User: The target is a Bacteroidota N-(5'-phosphoribosyl)anthranilate isomerase: MKWKVCGMRETANIEAVLALEPDYMGFIFYPPSPRFVGDDLDENLLKNDFPKSTKKVGVFVNASEAEIRQEIQKYALDVIQLHGSESPELCKAFQNEVEVIKVFGLGKDDFDFSQLNEYENVVDFFLFDTQSKKHGGTGKTFDWNLLNEYQSKKPYFLSGGIAIDNVQKLEEINIPKAFALDVNSKFEITPAMKNVDLLAELKIEIKKLKI

The starting minibinder is: SLEDYSTEELEGMLAQYQERYEAASAEAARLAEALKDKGLSDEERHRLRKELRQTFRQRYRAIEAIYHIKKVLARR

The predicted pose of the binder on its target:
């Protein structure tokens, strides 16, 4: 099971998490987010001295193509994560430049998986976000069992409410295996400041998963 | 195997890894502060960053050892 740590900002915190060797690290380029990188993200680290074992993910919400390209170039991003209402055409514009993740929020109601069809051939991954306010309105943890209806072979990230006390429950559910687990807020001291010791425990628990 | 050690031996090992964790945490803080100096040359910055990453890996190894030792002790 691969894993992604999202919402990183402060340089020393980034270095501490990189020592855990996550497969992906996310940086949020959406100003309304409490985890927005602002002027704090170390360009020299990301562009010139970032370990090759961890892919850099830029997270965007309805940014223009030009804004996305600017951040890709500035930080040498490996992956973009499109977390808004971005079109299949925007996804296609980045094919062959970077890997593309398209996010879909899952609520407690049935999700219409047919809406993935127009993205299938223009993204590298899906990400299913179980704490999307668009679908839950309350920020409640999603029932992962909704993904038992996912029939595509497109690899996906499982996101939303993953915590040290619930990650082992993935062994108890019958869903297609996620490509990676995406973690953020449940592993923070404060927004964009990760609890590195708790992430170290998560790494150990992910290695123990029988799925 | 950790199971092969006595409870007293495991408690001693736990104390040693806790000391390593604390030492690595202090050294990482020192290196992270040194890296804030905008007057560093590229070579100095690269060296300090390499040392910081090594120090954080040592801290993670201590965390991992502590985690496994505590799991064994909890089962006894």
């Amino acid at each position: 099971m691969k894993w992604k740590v999202c919402g990183m900002r402060e340089t020393a915190n980034i270095e501490a998490v990189l020592a855990l060797e996550p497969d992906y690290m996310g940086f949020i380029f959406y100003p309304p987010s409490p985890r927005f990188v602002g002027d704090d993200l170390d360009e020299n680290l990301l562009k010139n001295d970032f370990p090759k074992s961890t892919k850099k993910v830029g997270v965007f919400v309805n940014a223009s193509e030009a804004e996305i390209r600017q951040e890709i170039q500035k930080y040498a991003l490996d992956v973009i994560q499109l977390h808004g209402s971005e079109s299949p055409e925007l996804c296609k514009a980045f094919q062959n430049e970077v890997e593309v993740i398209k996010v879909f929020g899952l609520g407690k109601d049935d999700f219409d998986f047919s809406q993935l069809n127009e993205y299938e051939n223009v993204v590298d991954f899906f990400l299913f976000d179980t704490q999307s306010k668009k679908h839950g309105g309350t920020g409640k943890t999603f029932d992962w069992n909704l993904l038992n209806e996912y029939q595509s072979k497109k690899p996906y990230f499982l996101s939303g409410g993953i915590a040290i006390d619930n990650v082992q429950k993935l062994e108890e559910i019958n869903i297609p295996k996620a490509f990676a687990l995406d973690v953020n807020s449940k592993f923070e001291i404060t927004p964009a400041m990760k609890n590195v010791d708790l992430l170290a425990e998560l790494k150990i628990e992910i290695k123990k998963l029988k799925i | 195997s950790l199971e092969d050690y006595s409870t007293e031996e495991l408690e001693g090992m736990l104390a040693q890894y806790q000391e390593r964790y604390e030492a690595a945490s202090a050294e990482a803080a020192r290196l992270a502060e040194a890296l804030k100096d905008k007057g560093l040359s590229d070579e100095e910055r690269h060296r300090l960053r390499k040392e910081l990453r090594q120090t954080f890996r040592q801290r993670y190894r201590a965390i991992e050892a502590i985690y496994h030792i505590k799991k064994v002790l909890a089962r006894r």

Where do they meet?

Reply: Mainly along binder helix 2. It covers a nonpolar target patch (A16, A19, L20, A200, I204) flanked by acids: E15, D42 and D49 at one end, D197, E201 and E205 at the other. All structures and binding effects here are computed, without experimental testing.

User: Binder Y21 hydrogen-bonds to target D197, R49 forms salt bridges with target E15, D42 and D49, and F56 covers target E15, A16 and A19. Before I order Y21N, R49M and F56L together, do they hurt binding?

Reply: Yes, predicted binding suffers greatly. N21 loses steady contact, M49 merely rests against target E15, and L56 keeps only the alanines. Losing the charge pairing probably contributes.

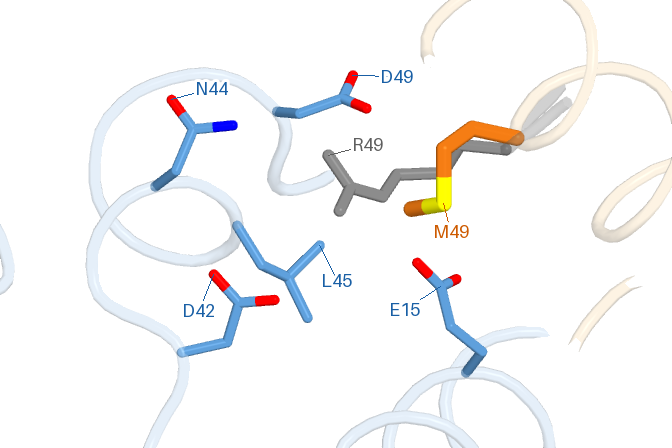
R49M is shown with the old side chain gray, the new orange, and target E15, D42 and D49 blue. Only one of the repeated predictions is pictured each time, with dashes for its possible hydrogen bonds; the description keeps to bonds found in a majority of the models.

User: Binder R53 shares target E15 and D49 with R49, while R59 grazes target V196. What would you anticipate from R49Y, R53H and R59F?

Reply: A steep predicted decline, with no reliable placement. Tyrosine and mostly neutral histidine probably cannot satisfy those acids.

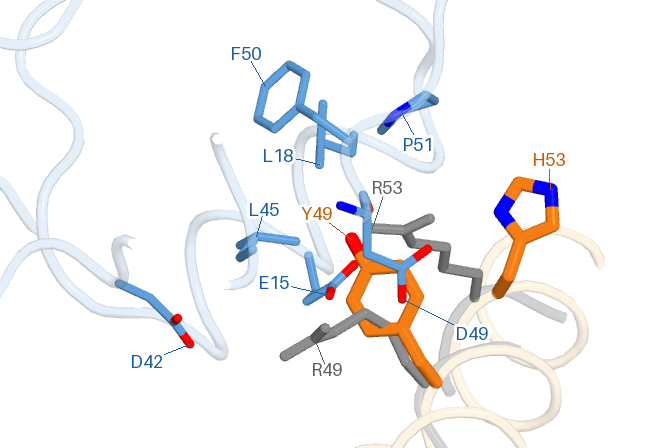
R49Y and R53H are overlaid on the earlier pose near target E15, D42 and D49.

User: Binder Y60 touches target L20, A200 and K203, and I63 touches target D197 and A200. Do R53I, Y60E and I63L leave binding better or worse than the template, our best so far?

Reply: Worse, as modelled. I53 trades salt bridges for contact with target A19, while E60 and L63 both lose target A200. A new bridge from R57 to target E21 apparently cannot compensate.

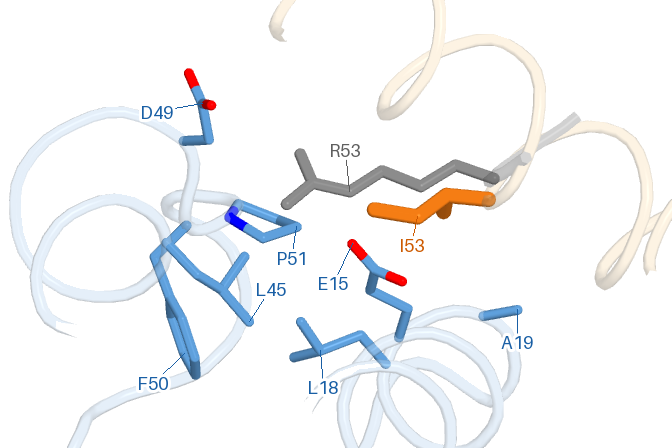
R53I appears beside target E15, A19 and D49.

User: What verdict would you give Y21F, R49M and F56I, at the first round's contact positions?

Reply: Very unfavourable; predicted binding drops and the pose is uncertain. Removing Y21's hydroxyl and R49's charge may weaken both ends of the interface.

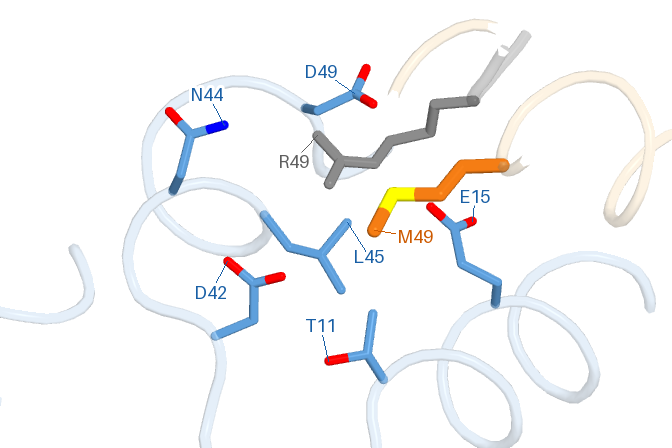
R49M appears among target E15, D42 and D49.

User: Binder R57 rests on target A19. Do R53D, R57E and Y60D reduce binding?

Reply: Yes, sharply in the prediction, leaving no dependable pose. The added carboxylates probably repel this acidic site.

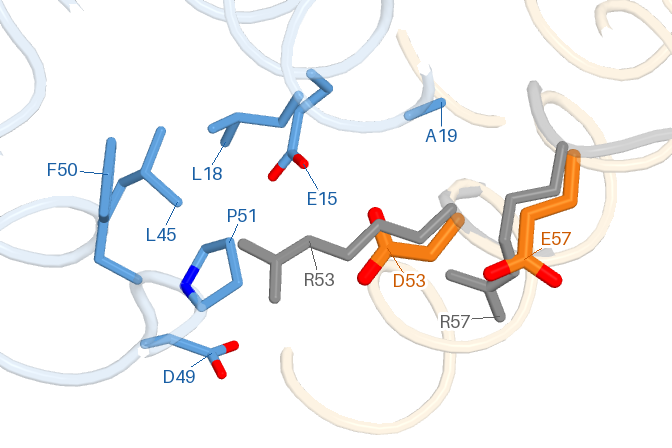
R53D and R57E are superimposed on the earlier pose beside target E15, A19 and D49.

User: Binder A32, in helix 1, skims target A12. Does A32K, with R49K and R53K at the salt bridges, damage the interface?

Reply: Yes, expected binding suffers badly, and no clear pose emerges. Lysine keeps the charge but may lack arginine's reach and branched hydrogen bonding; K32 could also interfere.

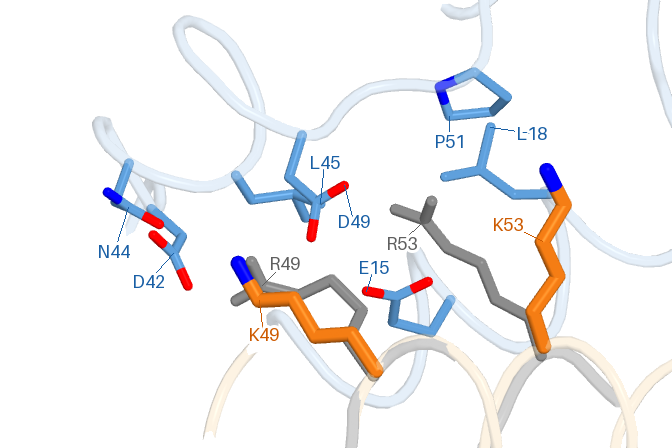
R49K and R53K are laid onto the earlier pose near target E15, D42 and D49.

User: Y21H, R49Y and R53K all replace residues touching target acids. Before I order that variant, does it hurt binding?

Reply: Yes, modelled binding suffers severely. The contacts are uncertain, but disruption of the arginine network is again plausible.

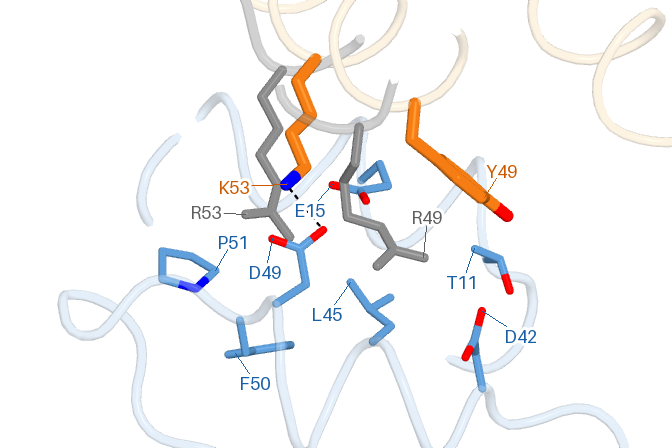
R49Y and R53K are drawn with target E15, D42 and D49.

User: Binder E22 has no steady partner, while E64, next to I63, leans on target I204. What would you expect from E22D, I63V and E64I?

Reply: A large predicted decline. With no trustworthy pose, the contacts cannot explain it or single out one mutation.

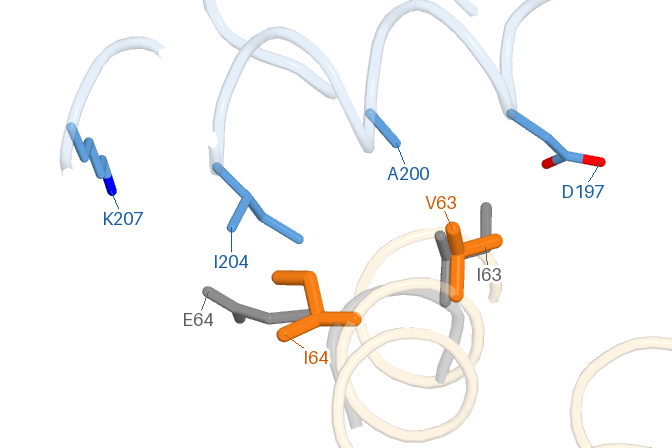
I63V and E64I appear with target D197, A200 and I204.

User: Binder L52 touches target E15; Y67 lies against target E201 and I204 and hydrogen-bonds to E205. Is binding better or worse with R49K, L52S and Y67Q?

Reply: Far worse, by prediction. K49 keeps a salt bridge only to target D42, and S52 and Q67 hardly reach the target. Both ends probably loosen.

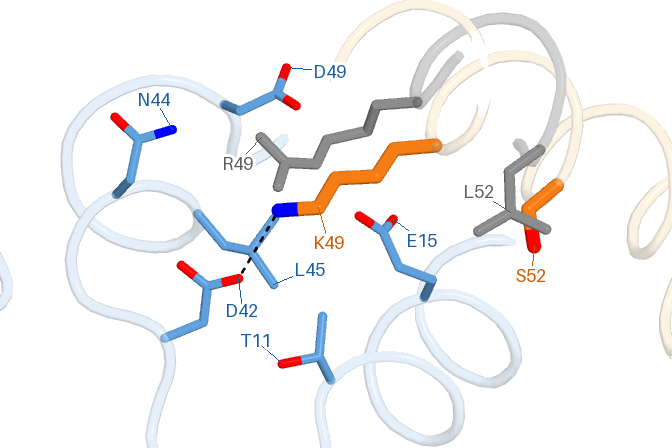
R49K and L52S are shown near target E15, D42 and D49.

User: What is your verdict on A32V, R57K and Y60L, at the positions facing target A12, A19 and L20, respectively?

Reply: Favourable; predicted binding goes up, and this becomes the template. V32 settles against target A12, K57 pairs with target E21, and L60 retains target L20 and A200. Added nonpolar contact and charge pairing may both help.

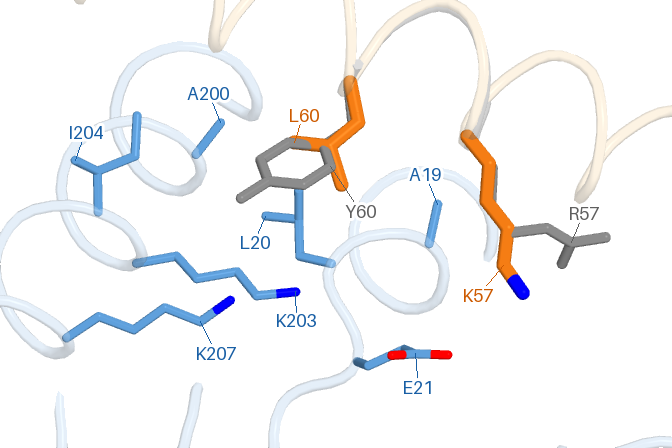
Y60L and R57K appear beside target L20, E21 and A200.

User: Binder K71 just brushes target E205. Does K71Y, with V32I and E64N opposite target A12 and I204, reduce binding?

Reply: Yes, computed binding falls steeply, without a reliable pose. Both variants replacing E64 fare badly, so it may matter, though neither isolates it.

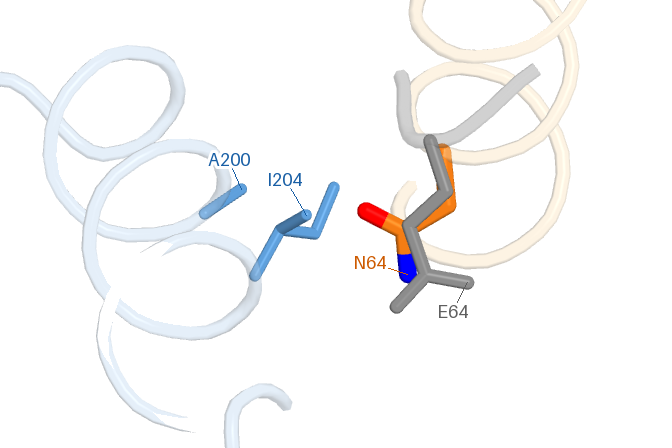
E64N is drawn beside target A200 and I204.

User: Can you tell me whether F56M, I63K and Y67F, replacing residues along the nonpolar patch, damage the interface?

Reply: Yes, binding is expected to suffer greatly, and placement is uncertain. Lysine may be poorly accommodated near target A200, and phenylalanine lacks the hydroxyl for target E205.

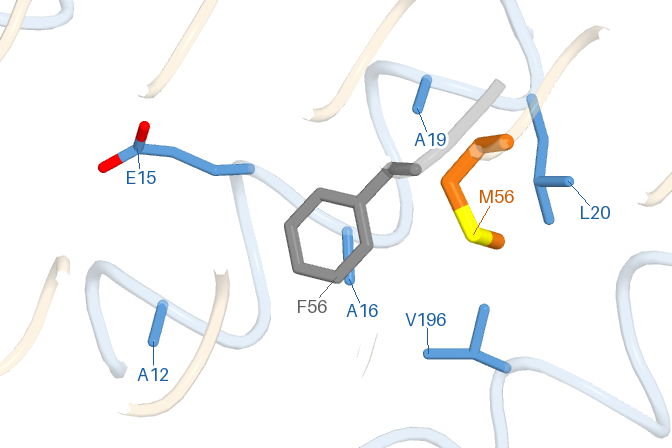
F56M appears with target E15, A16 and A19.

User: Binder E27 has no steady contact, L60 covers target L20 and A200, and H68 grazes target I204 and K208. Before I order E27K, L60A and H68L, do they hurt binding?

Reply: No, the prediction is essentially neutral, so the template stays. A60 scarcely reaches target L20, while L68 sits against target I204 and K57 adds target A19. Gains and losses may cancel.

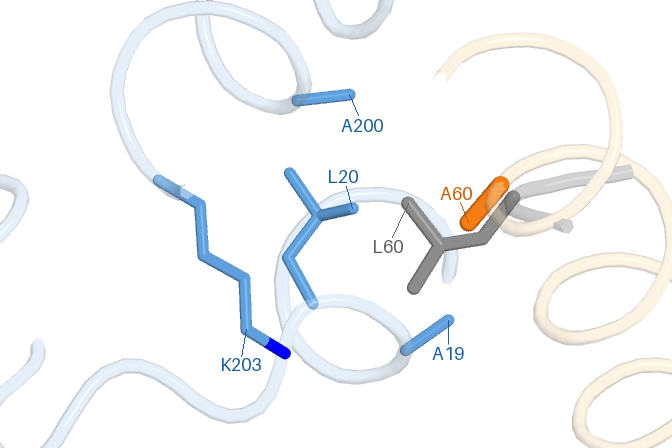
L60A is shown near target A19, L20 and A200.

User: What would you anticipate from L52N and R53Q, both at target E15, plus L60M over target L20?

Reply: A major predicted decline, with no convincing pose. Neutral glutamine cannot replace R53's salt bridges, which probably contributes.

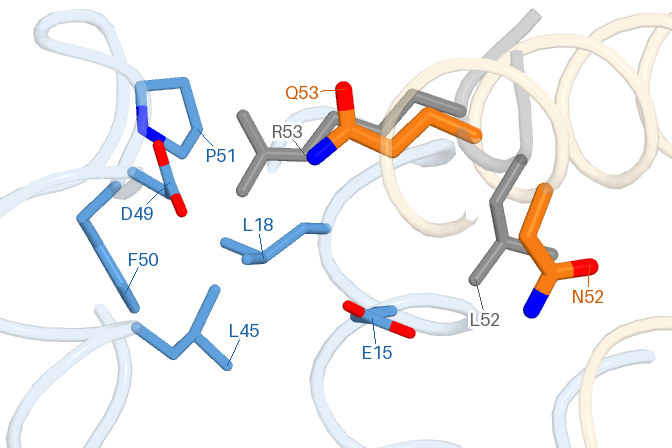
R53Q and L52N appear near target E15, D49 and P51.

User: Do L52V and R53Q at those same contacts, with K71M near target E205, leave binding better or worse?

Reply: Much worse, as modelled. V52 still touches target E15 and Q53 keeps the hydrogen bond to target D49's backbone, while M71 has no steady partner. The missing salt bridges are the likeliest cause.

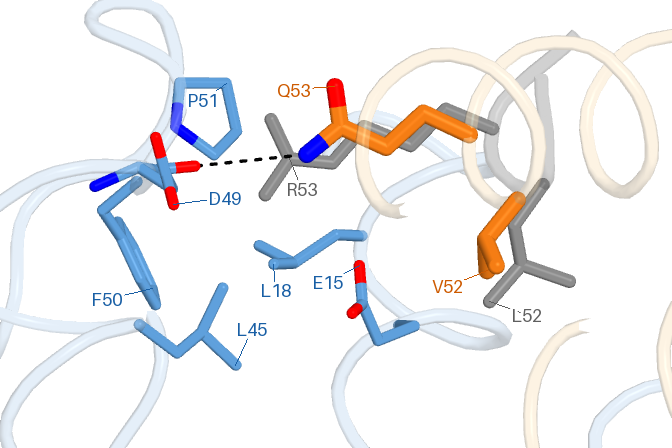
R53Q and L52V are drawn with target E15, D49 and P51.

User: Binder R45 skims target N44. What is your verdict on R45K with F56W and Y67A, which replace the rings over target A16 and I204?

Reply: Unfavourable; predicted binding goes down. K45 has no steady contact, W56 loses target E15, and A67 only grazes target I204. The lost contacts seem to outweigh a new bridge from R59 to target D197.

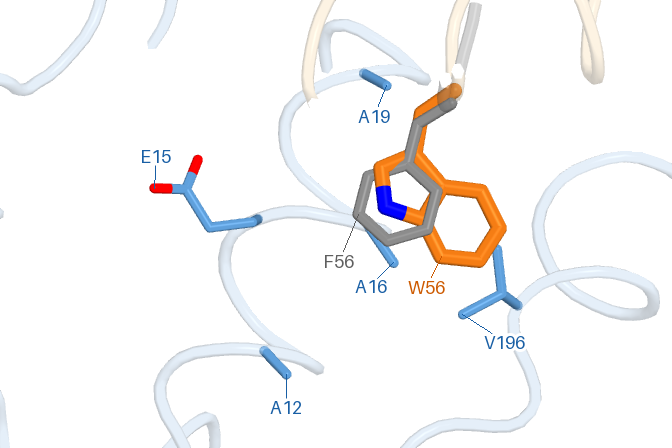
F56W appears beside target E15, A16 and A19.

User: Do L52D, F56Y and L60H, replacing residues that cover target E15, A16 and L20, reduce binding?

Reply: Yes, drastically in the prediction, and the pose is unresolved. D52 may repel target E15, and more polar rings may suit the nonpolar patch poorly.

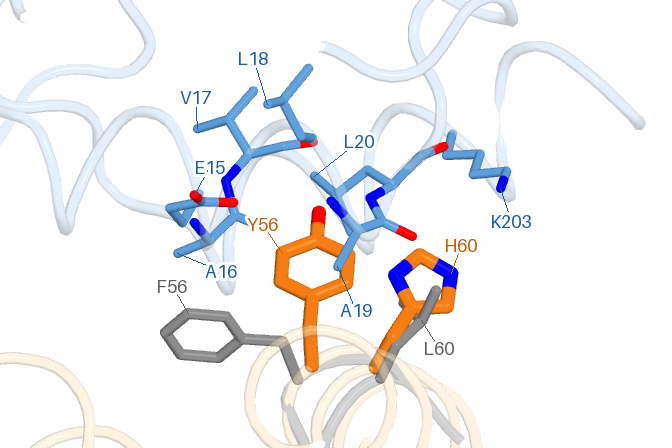
F56Y and L60H are overlaid on the earlier pose near target A16, A19 and L20.

User: Binder K50 has no steady partner, while L60 and I63 share target A200. Do K50V, L60A and I63V damage the interface?

Reply: No, binding is expected to benefit, making this the template. V50 has no steady contact, A60 only brushes target L20, and V63 keeps target D197 and A200. K71 gains a salt bridge to target E205 and K57 touches target A19, although F56 loses that alanine. Smaller side chains may let the helix settle differently, but L60A and I63V also occur in neutral and much poorer variants, respectively, so neither earns the credit alone.

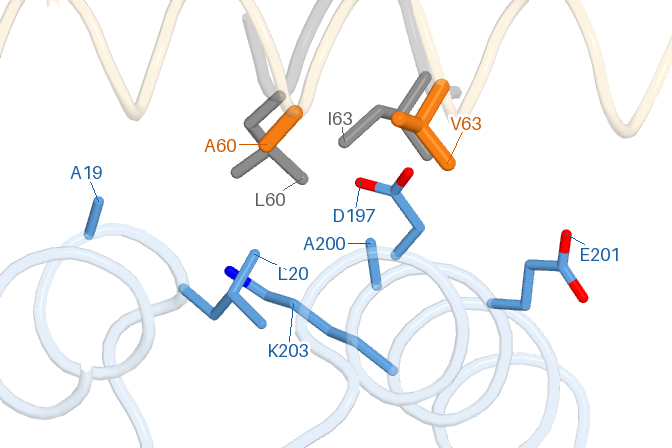
I63V and L60A are shown with target L20, D197 and A200.

User: Which design is best overall?

Reply: The one carrying A32V, K50V, R57K, Y60A and I63V, with a confidently modelled interface and far better predicted binding than the start: SLEDYSTEELEGMLAQYQERYEAASAEAARLVEALKDKGLSDEERHRLRVELRQTFKQRARAVEAIYHIKKVLARR

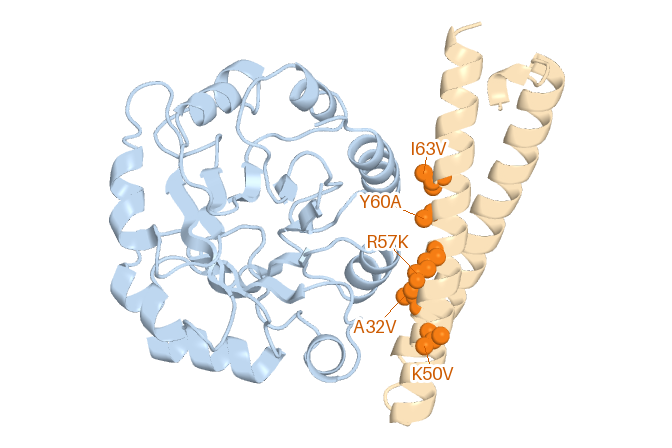
The final complex shows the target pale blue, the binder pale orange, and side chains changed from the start as orange spheres.

User: What does this target want from a binder?

Reply: The predictions favor a nonpolar middle with positive charges facing the flanking acids. Binder R49 and R53 appear to anchor the end at target E15, D42 and D49: every variant replacing either does worse, even with lysine. Binder K57 and K71 pair with target E21 and E205, while Y21 and Y67 offer rings and hydrogen bonds to target D197 and E205.

For packing, they favor binder V32, L52 and F56, compact nonpolar residues at 60 and 63, and keeping E64 against target I204. They disfavor acids at binder 52, 53, 57 or 60, lysine at 63, and replacing the aromatics at 21, 56 or 67. Because the mutations come in groups, each single-position preference remains an inference.